Interviewer: How does the starting design, an antibody Fv, sit on its target, a DUF7344 domain-containing protein from Haladaptatus?

Target, possibly a single domain: MVQSESIRLDAVFNILSDGERRRVMNHLTNASDGTATLEELATLGNDSAGSEVRLRHIHLPRLDAAKLIEYDARTETIRYHDSPLLENILDCCLESDPAL

Starting design: VH: QVQLVQSGGEVKKPGASVKVSCKASGYTFLDFPISWVRQAPGQGLEWMGWILPVLGKTNYEQKFQGRVTMTTDTSTGTAYMELRSLTSDDTAVYYCAREVLPPPGRTGRHVMDVWGQGTTVTVSS VL: DIQLTQSPDSLAVSLGERATINCKSSQSLFDSKRQKNALAWYQQKPGQPPKLLIYWASSRASGVPDRFSGSGSGTDFTLTISSLQAEDVAVYYCQQSLGKEITFGGGTKVDIK

Predicted structure:
């Protein structure tokens, strides 16, 4: 594995280390146009209000920095950027993840 | 442009092992599983298992559990399938294939969009 | 394991006529999260590896002619070639990926009558 591929893999594992981020990415990768609103993502779990705060201040900024999404704060819309690496890792681990 | 090129045909005696290689090019090898599928003469397709190169994770069909080992060399983009304790029932063409998660939603159930040319393994006494 | 049974085993069809191939699953192939059936169809011409034709039961893969269509849901699926061409002489396989293990149908050989 070359150094650049190791960095990509580390970034994916950092993203997937959090259950809420796994739930968000599972939702986005299954969305037919690869988009969702902040409201849609916040209601995926049991704590919509807390989830929205964590999405705005923690998860969406991290996903954006990892180049997995674009967030339009004006429309509160998230667009997924294709990552076959993330998709296959996530798919491989879905059966053992209770958050999904 | 995506291409899977397999090693040449082999003749083996019962009880031996065979290791078939599958060299991938034209895509990011690490990111996609490789399936192995065999086809006995005049017969249908039989799935043997897959390997996800990035994790080294394998999923073997129950029939082959204990006899098959799938590995990869990520530095060369090459997948390997080793089948042990061969019998004449293992005479077949062995294919590697890239698995993808087809739309919608960019995830889903795996299909095999690109196949290698096949490797003939003949097991005879 | 999910078993797939194809019928007929072989089929002879005149050029330009419709060919119909059936695939029956031992269990429903409906994926409720994706609202699609996890069934694919492959074409294998003599001396060649298989080629993906249809995924999600009815979606054509890139470069597959419009005369190929897939339909069905649950346990019963159909591949239709609306106007058989000479180059369509092949064996056709259905495949499921809903279970942990991938399985194929037994194949249907299509020839020109």

Designer: Mostly through its heavy chain. Numbering each chain sequentially, CDR-H1 and CDR-H2 lie against helical target residues including Leu9, Phe13, Leu85 and Asn88, while CDR-H3 reaches target Thr29, Asn30 and Asp91. Every structure and outcome here is computed, not measured.

Interviewer: Can heavy-chain p.Gly105Arg out-bind the starting design?

Designer: No, it is predicted to tie. This CDR-H3 position hydrogen-bonds to the backbone of target Asn30 before and after, so the long side chain seems to add little.

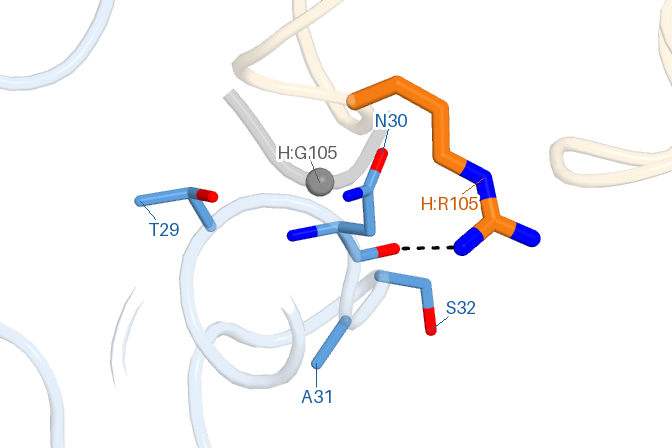
Heavy-chain p.Gly105Arg near target Asn30, with the old side chain gray, the new orange and target residues blue. These views use one predicted model apiece and draw its polar contacts as dashes; the text goes by what most predictions agree on, which may be fewer bonds.

Interviewer: Should I worry about heavy-chain p.Thr107Ser?

Designer: No, it seems to leave predicted binding alone. Threonine grazes target Thr29 and Asn30, whereas serine hydrogen-bonds to Asn30. Heavy-chain Asp31 loses contact with target Pro84, perhaps offsetting that.

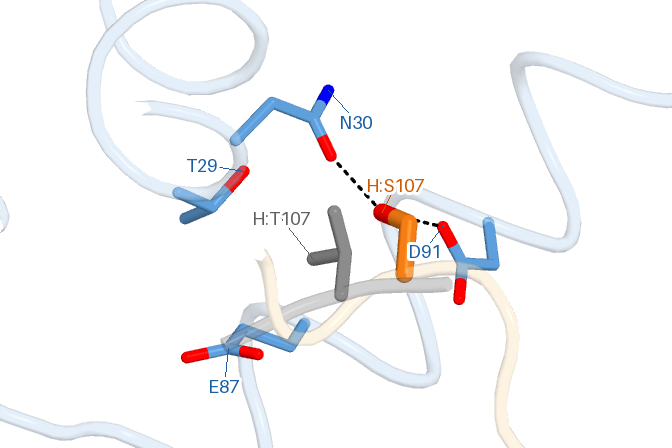
Heavy-chain p.Thr107Ser near target Thr29 and Asn30.

Interviewer: Is light-chain p.Arg34Asn a gain-of-binding change?

Designer: No, it loses predicted binding. The CDR-L1 arginine hydrogen-bonds to target Asn30, which asparagine hardly reaches, probably because it is shorter. Heavy-chain Leu101 also slips off target Asn88.

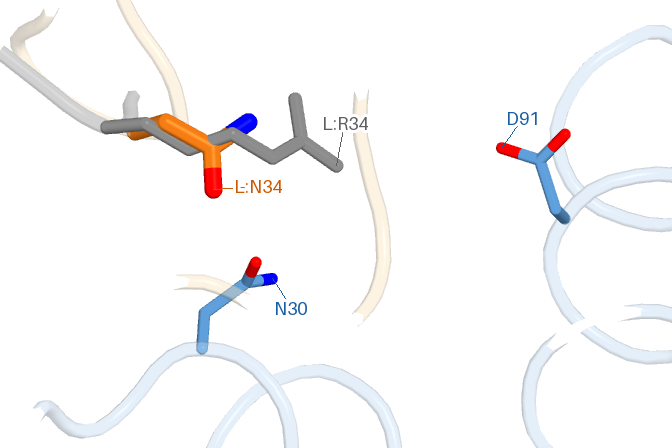
Light-chain p.Arg34Asn near target Asn30 and Asp91.

Interviewer: Does heavy-chain p.Gly108Asp undermine what the design does well?

Designer: Yes, predicted binding weakens. The glycine just brushes target Asp91, and the variant has no reliable pose. Repulsion between neighboring carboxylates is a plausible cause.

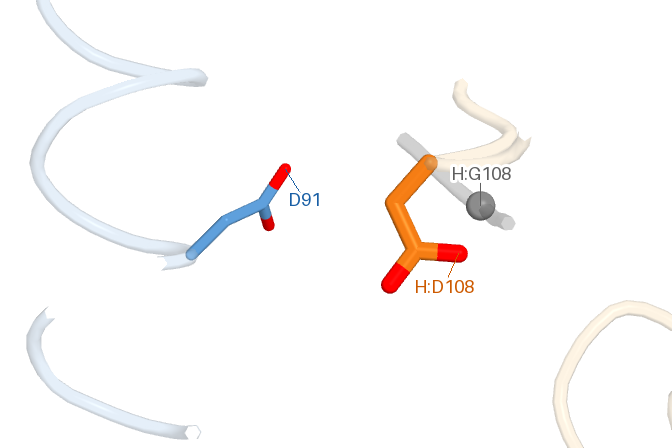
Heavy-chain p.Gly108Asp near target Asp91.

Interviewer: Up, down or flat for heavy-chain p.Val54Gly?

Designer: Sharply down, in the prediction. This CDR-H2 valine rests on target Leu9, Leu85 and Ile89. With glycine the pose becomes uncertain; removing the side chain may leave that hydrophobic patch bare and loosen the loop.

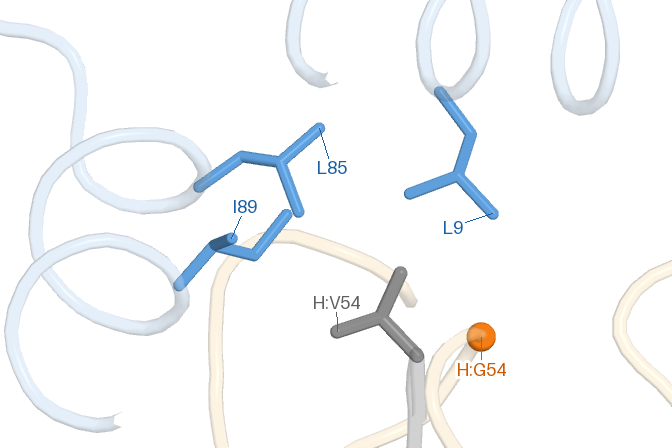
Heavy-chain p.Val54Gly near target Leu9, Leu85 and Ile89.

Interviewer: Can heavy-chain p.Val54Ala beat the starting design?

Designer: Yes, it is predicted to, and it becomes the current lead. Alanine only skims target Leu9 and Leu85, so extra contact cannot explain the gain. Perhaps a methyl fits more easily than valine while restraining the backbone more than glycine.

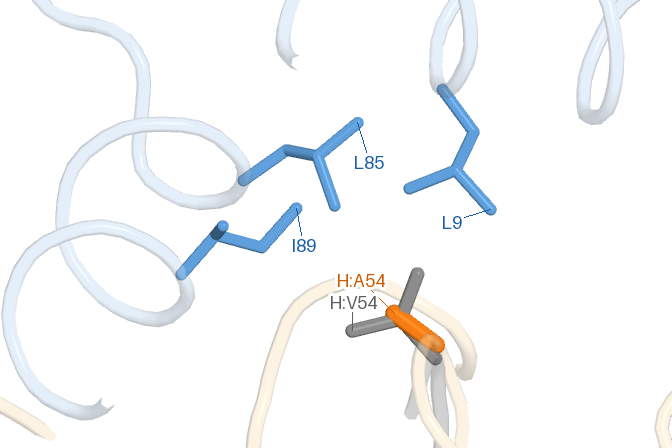
Heavy-chain p.Val54Ala near target Leu9, Leu85 and Ile89.

Interviewer: Might heavy-chain p.Ala54Gln with heavy-chain p.Arg106Leu hurt binding?

Designer: Yes, it is predicted to worsen greatly, with no dependable pose. Glutamine puts a longer, polar group by the hydrophobic patch. Leucine removes the charge from a residue that lies against target Thr29 and Glu87. Either could be responsible.

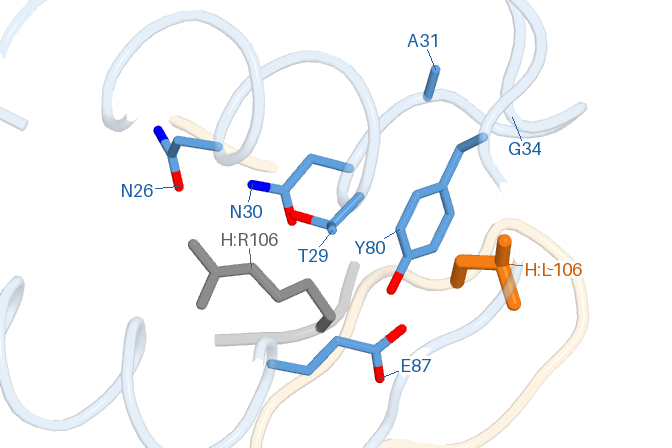
Heavy-chain p.Arg106Leu, laid onto the earlier design's pose, near target Thr29, Asn30 and Glu87.

Interviewer: Does heavy-chain p.Asp31Trp with light-chain p.Lys33Phe count as a gain?

Designer: No, predicted binding drops steeply and the pose is unresolved. Heavy-chain Asp31 forms a salt bridge with target Arg8, which tryptophan cannot, and also contacts Pro84, Leu85 and Asn88. But light-chain Lys33 touches target Leu100, so its replacement may matter too.

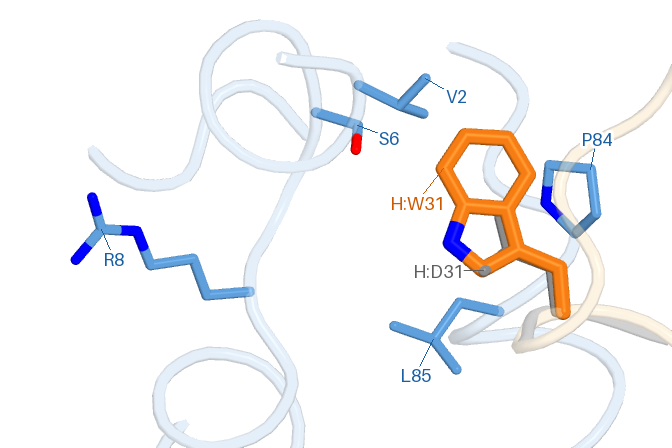
Heavy-chain p.Asp31Trp near target Arg8, Pro84 and Leu85.

Interviewer: Does heavy-chain p.Thr28Ser with heavy-chain p.Pro102Leu undermine the current lead?

Designer: No, the pair keeps pace in the prediction. Threonine and serine both merely graze target Arg8, and neither proline nor leucine makes lasting contact, which may explain the tolerance.

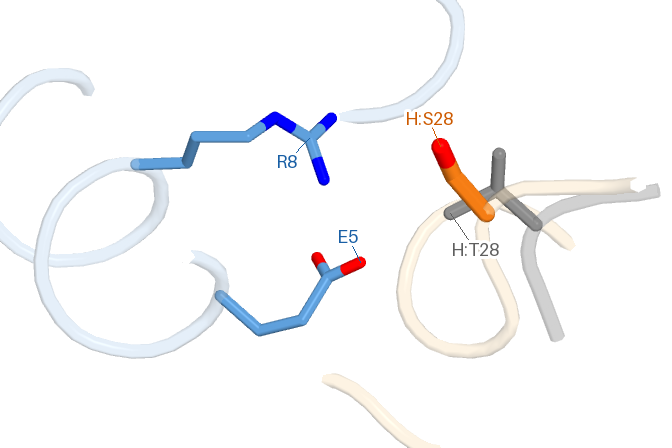
Heavy-chain p.Thr28Ser near target Glu5 and Arg8.

Interviewer: Up, down or flat for heavy-chain p.Ala54Arg with light-chain p.Lys100Tyr?

Designer: Far down, as modelled, with no trustworthy pose. Arginine brings bulk and charge to where alanine skims target Leu9 and Leu85. Tyrosine removes a positive charge from CDR-L3, just touching target Glu95. I suspect the arginine, but it isn't isolated.

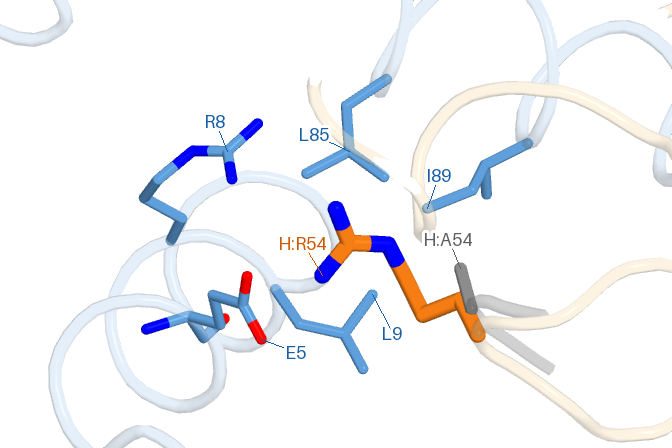
Heavy-chain p.Ala54Arg, laid onto the earlier design's pose, near target Leu9, Leu85 and Ile89.

Interviewer: Can heavy-chain p.Leu101Ile with heavy-chain p.Thr107Ile out-bind the current lead?

Designer: No, they tie in the prediction. Position 107 goes from touching target Asp91 and Leu94 to covering Thr29, Glu87, Leu90 and Asp91. Position 101 loosens its hold on target Glu87 and Asn88, so the effects may cancel.

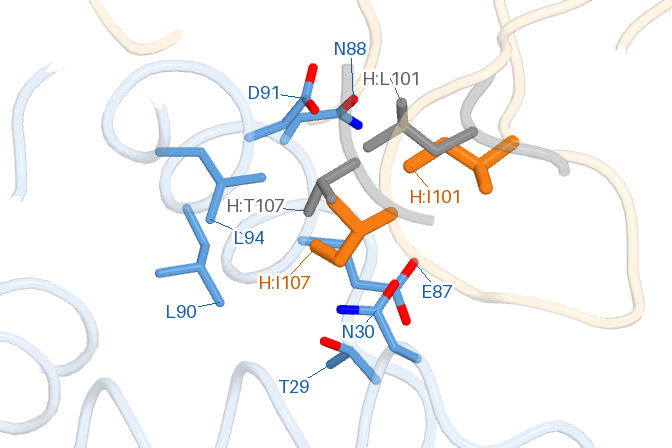
Heavy-chain p.Leu101Ile and p.Thr107Ile near target Thr29, Glu87, Asn88, Leu90 and Asp91.

Interviewer: Should heavy-chain p.Lys57His with light-chain p.Arg34Lys worry me?

Designer: No, predicted binding stays about level. Histidine keeps lysine's contact with target Cys92. Light-chain Lys34 hydrogen-bonds to target Asn30, which arginine only brushes in the current lead, yet there is no net benefit. Ala54 remains the only change kept.

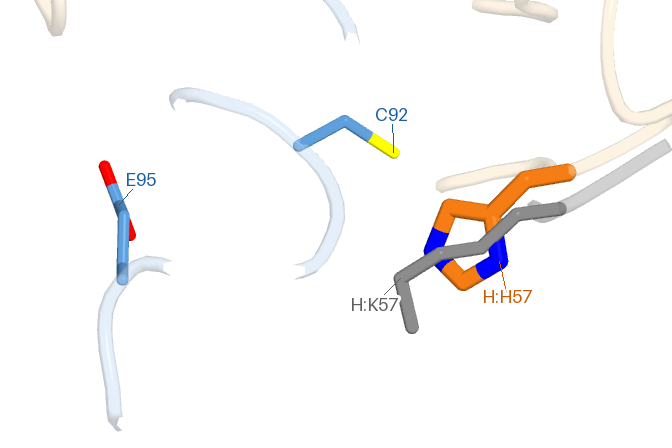
Heavy-chain p.Lys57His near target Cys92 and Glu95.

Interviewer: Is heavy-chain p.Asp31Tyr with heavy-chain p.Leu55Pro a gain-of-binding pair?

Designer: No, it loses much of its predicted binding, and no pose is convincing. Tyrosine cannot make the salt bridge to target Arg8. Proline replaces a leucine lying on target Phe13 and Cys92, and could distort CDR-H2. The two effects can't be separated.

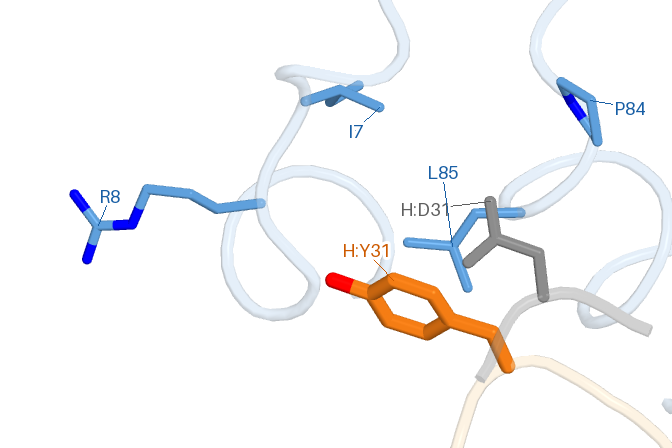
Heavy-chain p.Asp31Tyr near target Arg8, Pro84 and Leu85.

Interviewer: Does heavy-chain p.Pro33Tyr with heavy-chain p.Leu101Val undermine the current lead?

Designer: Yes, predicted binding falls. Tyrosine keeps proline's contact with target Asn88 and adds a hydrogen bond to its backbone, but the shorter valine loses leucine's contact with Glu87 and Asn88. That loss may outweigh the new bond.

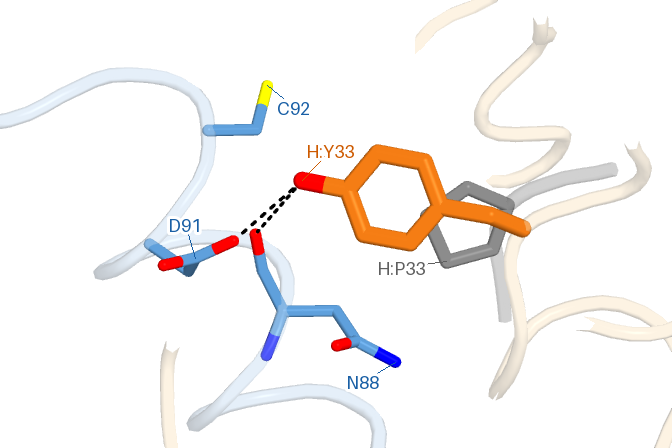
Heavy-chain p.Pro33Tyr near target Asn88, Asp91 and Cys92.

Interviewer: Up, down or flat for heavy-chain p.Leu55Val with light-chain p.Arg34Lys?

Designer: Up, in the prediction, and this step gives the current lead. Valine keeps target Phe13 but gives up Cys92, which heavy-chain Trp50 now meets, while heavy-chain Lys57 reaches Cys93. Light-chain Lys34 again hydrogen-bonds to target Asn30. The smaller valine may let CDR-H2 settle, though neither change appears alone.

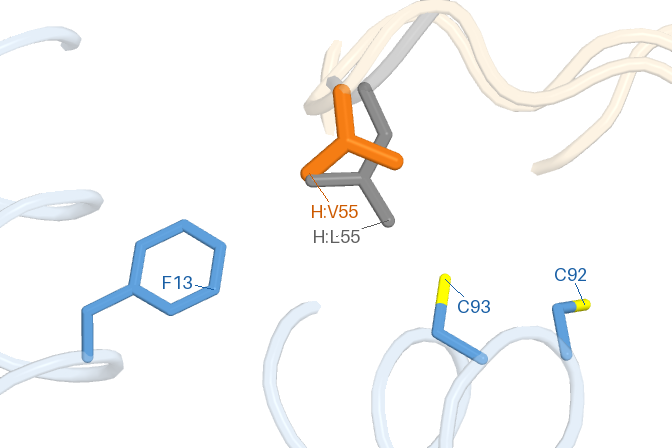
Heavy-chain p.Leu55Val near target Phe13, Cys92 and Cys93.

Interviewer: Can heavy-chain p.Leu30Ile with heavy-chain p.Glu99Gln out-bind that?

Designer: Yes, it is predicted to, and both are kept. Isoleucine touches target Met1 and Glu5 just as leucine does, position 99 has no stable contact either way, and heavy-chain His110 loses a hydrogen bond to target Asn88. The contacts don't explain the gain, though shedding a negative charge might suit this acidic target.

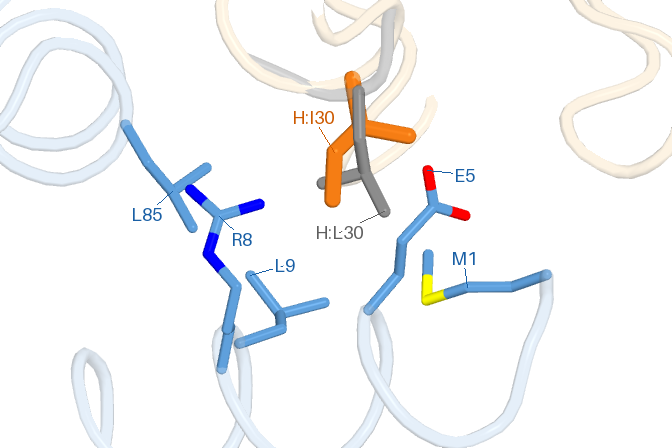
Heavy-chain p.Leu30Ile near target Met1 and Glu5.

Interviewer: Which design is best overall?

Designer: That one, carrying heavy-chain p.Leu30Ile, p.Val54Ala, p.Leu55Val and p.Glu99Gln, plus light-chain p.Arg34Lys. It is predicted to bind far better than the start, with moderate confidence in its interface.

Final design: VH: QVQLVQSGGEVKKPGASVKVSCKASGYTFIDFPISWVRQAPGQGLEWMGWILPAVGKTNYEQKFQGRVTMTTDTSTGTAYMELRSLTSDDTAVYYCARQVLPPPGRTGRHVMDVWGQGTTVTVSS VL: DIQLTQSPDSLAVSLGERATINCKSSQSLFDSKKQKNALAWYQQKPGQPPKLLIYWASSRASGVPDRFSGSGSGTDFTLTISSLQAEDVAVYYCQQSLGKEITFGGGTKVDIK

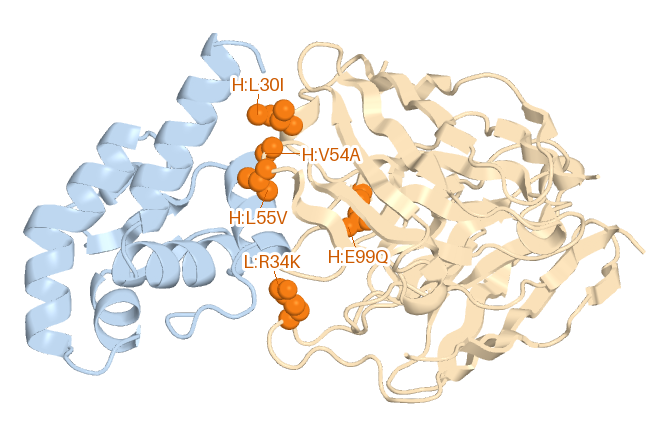
The final complex, target pale blue and binder pale orange, with side chains that differ from the start as orange spheres.

Interviewer: So what does this target want from a binder?

Designer: The predictions favor compact hydrophobic side chains in CDR-H2: alanine at heavy-chain 54, by target Leu9 and Leu85, and, less certainly, valine at 55, against Phe13. Heavy-chain Trp50, Leu52 and Lys57 surround target Cys92, and Leu101 covers Glu87 and Asn88.

They also favor keeping the polar partners: heavy-chain Asp31 for target Arg8, heavy-chain Arg106 for Asp82, heavy-chain Gly108 and His110 for Asp91, and a long hydrogen-bond donor at light-chain 34 for Asn30.

They disfavor glycine at heavy-chain 54, aspartate at heavy-chain 108 and asparagine at light-chain 34. On the weaker evidence of paired changes, avoid long polar residues at heavy-chain 54, aromatics at 31, proline at 55, valine at 101 and leucine at 106.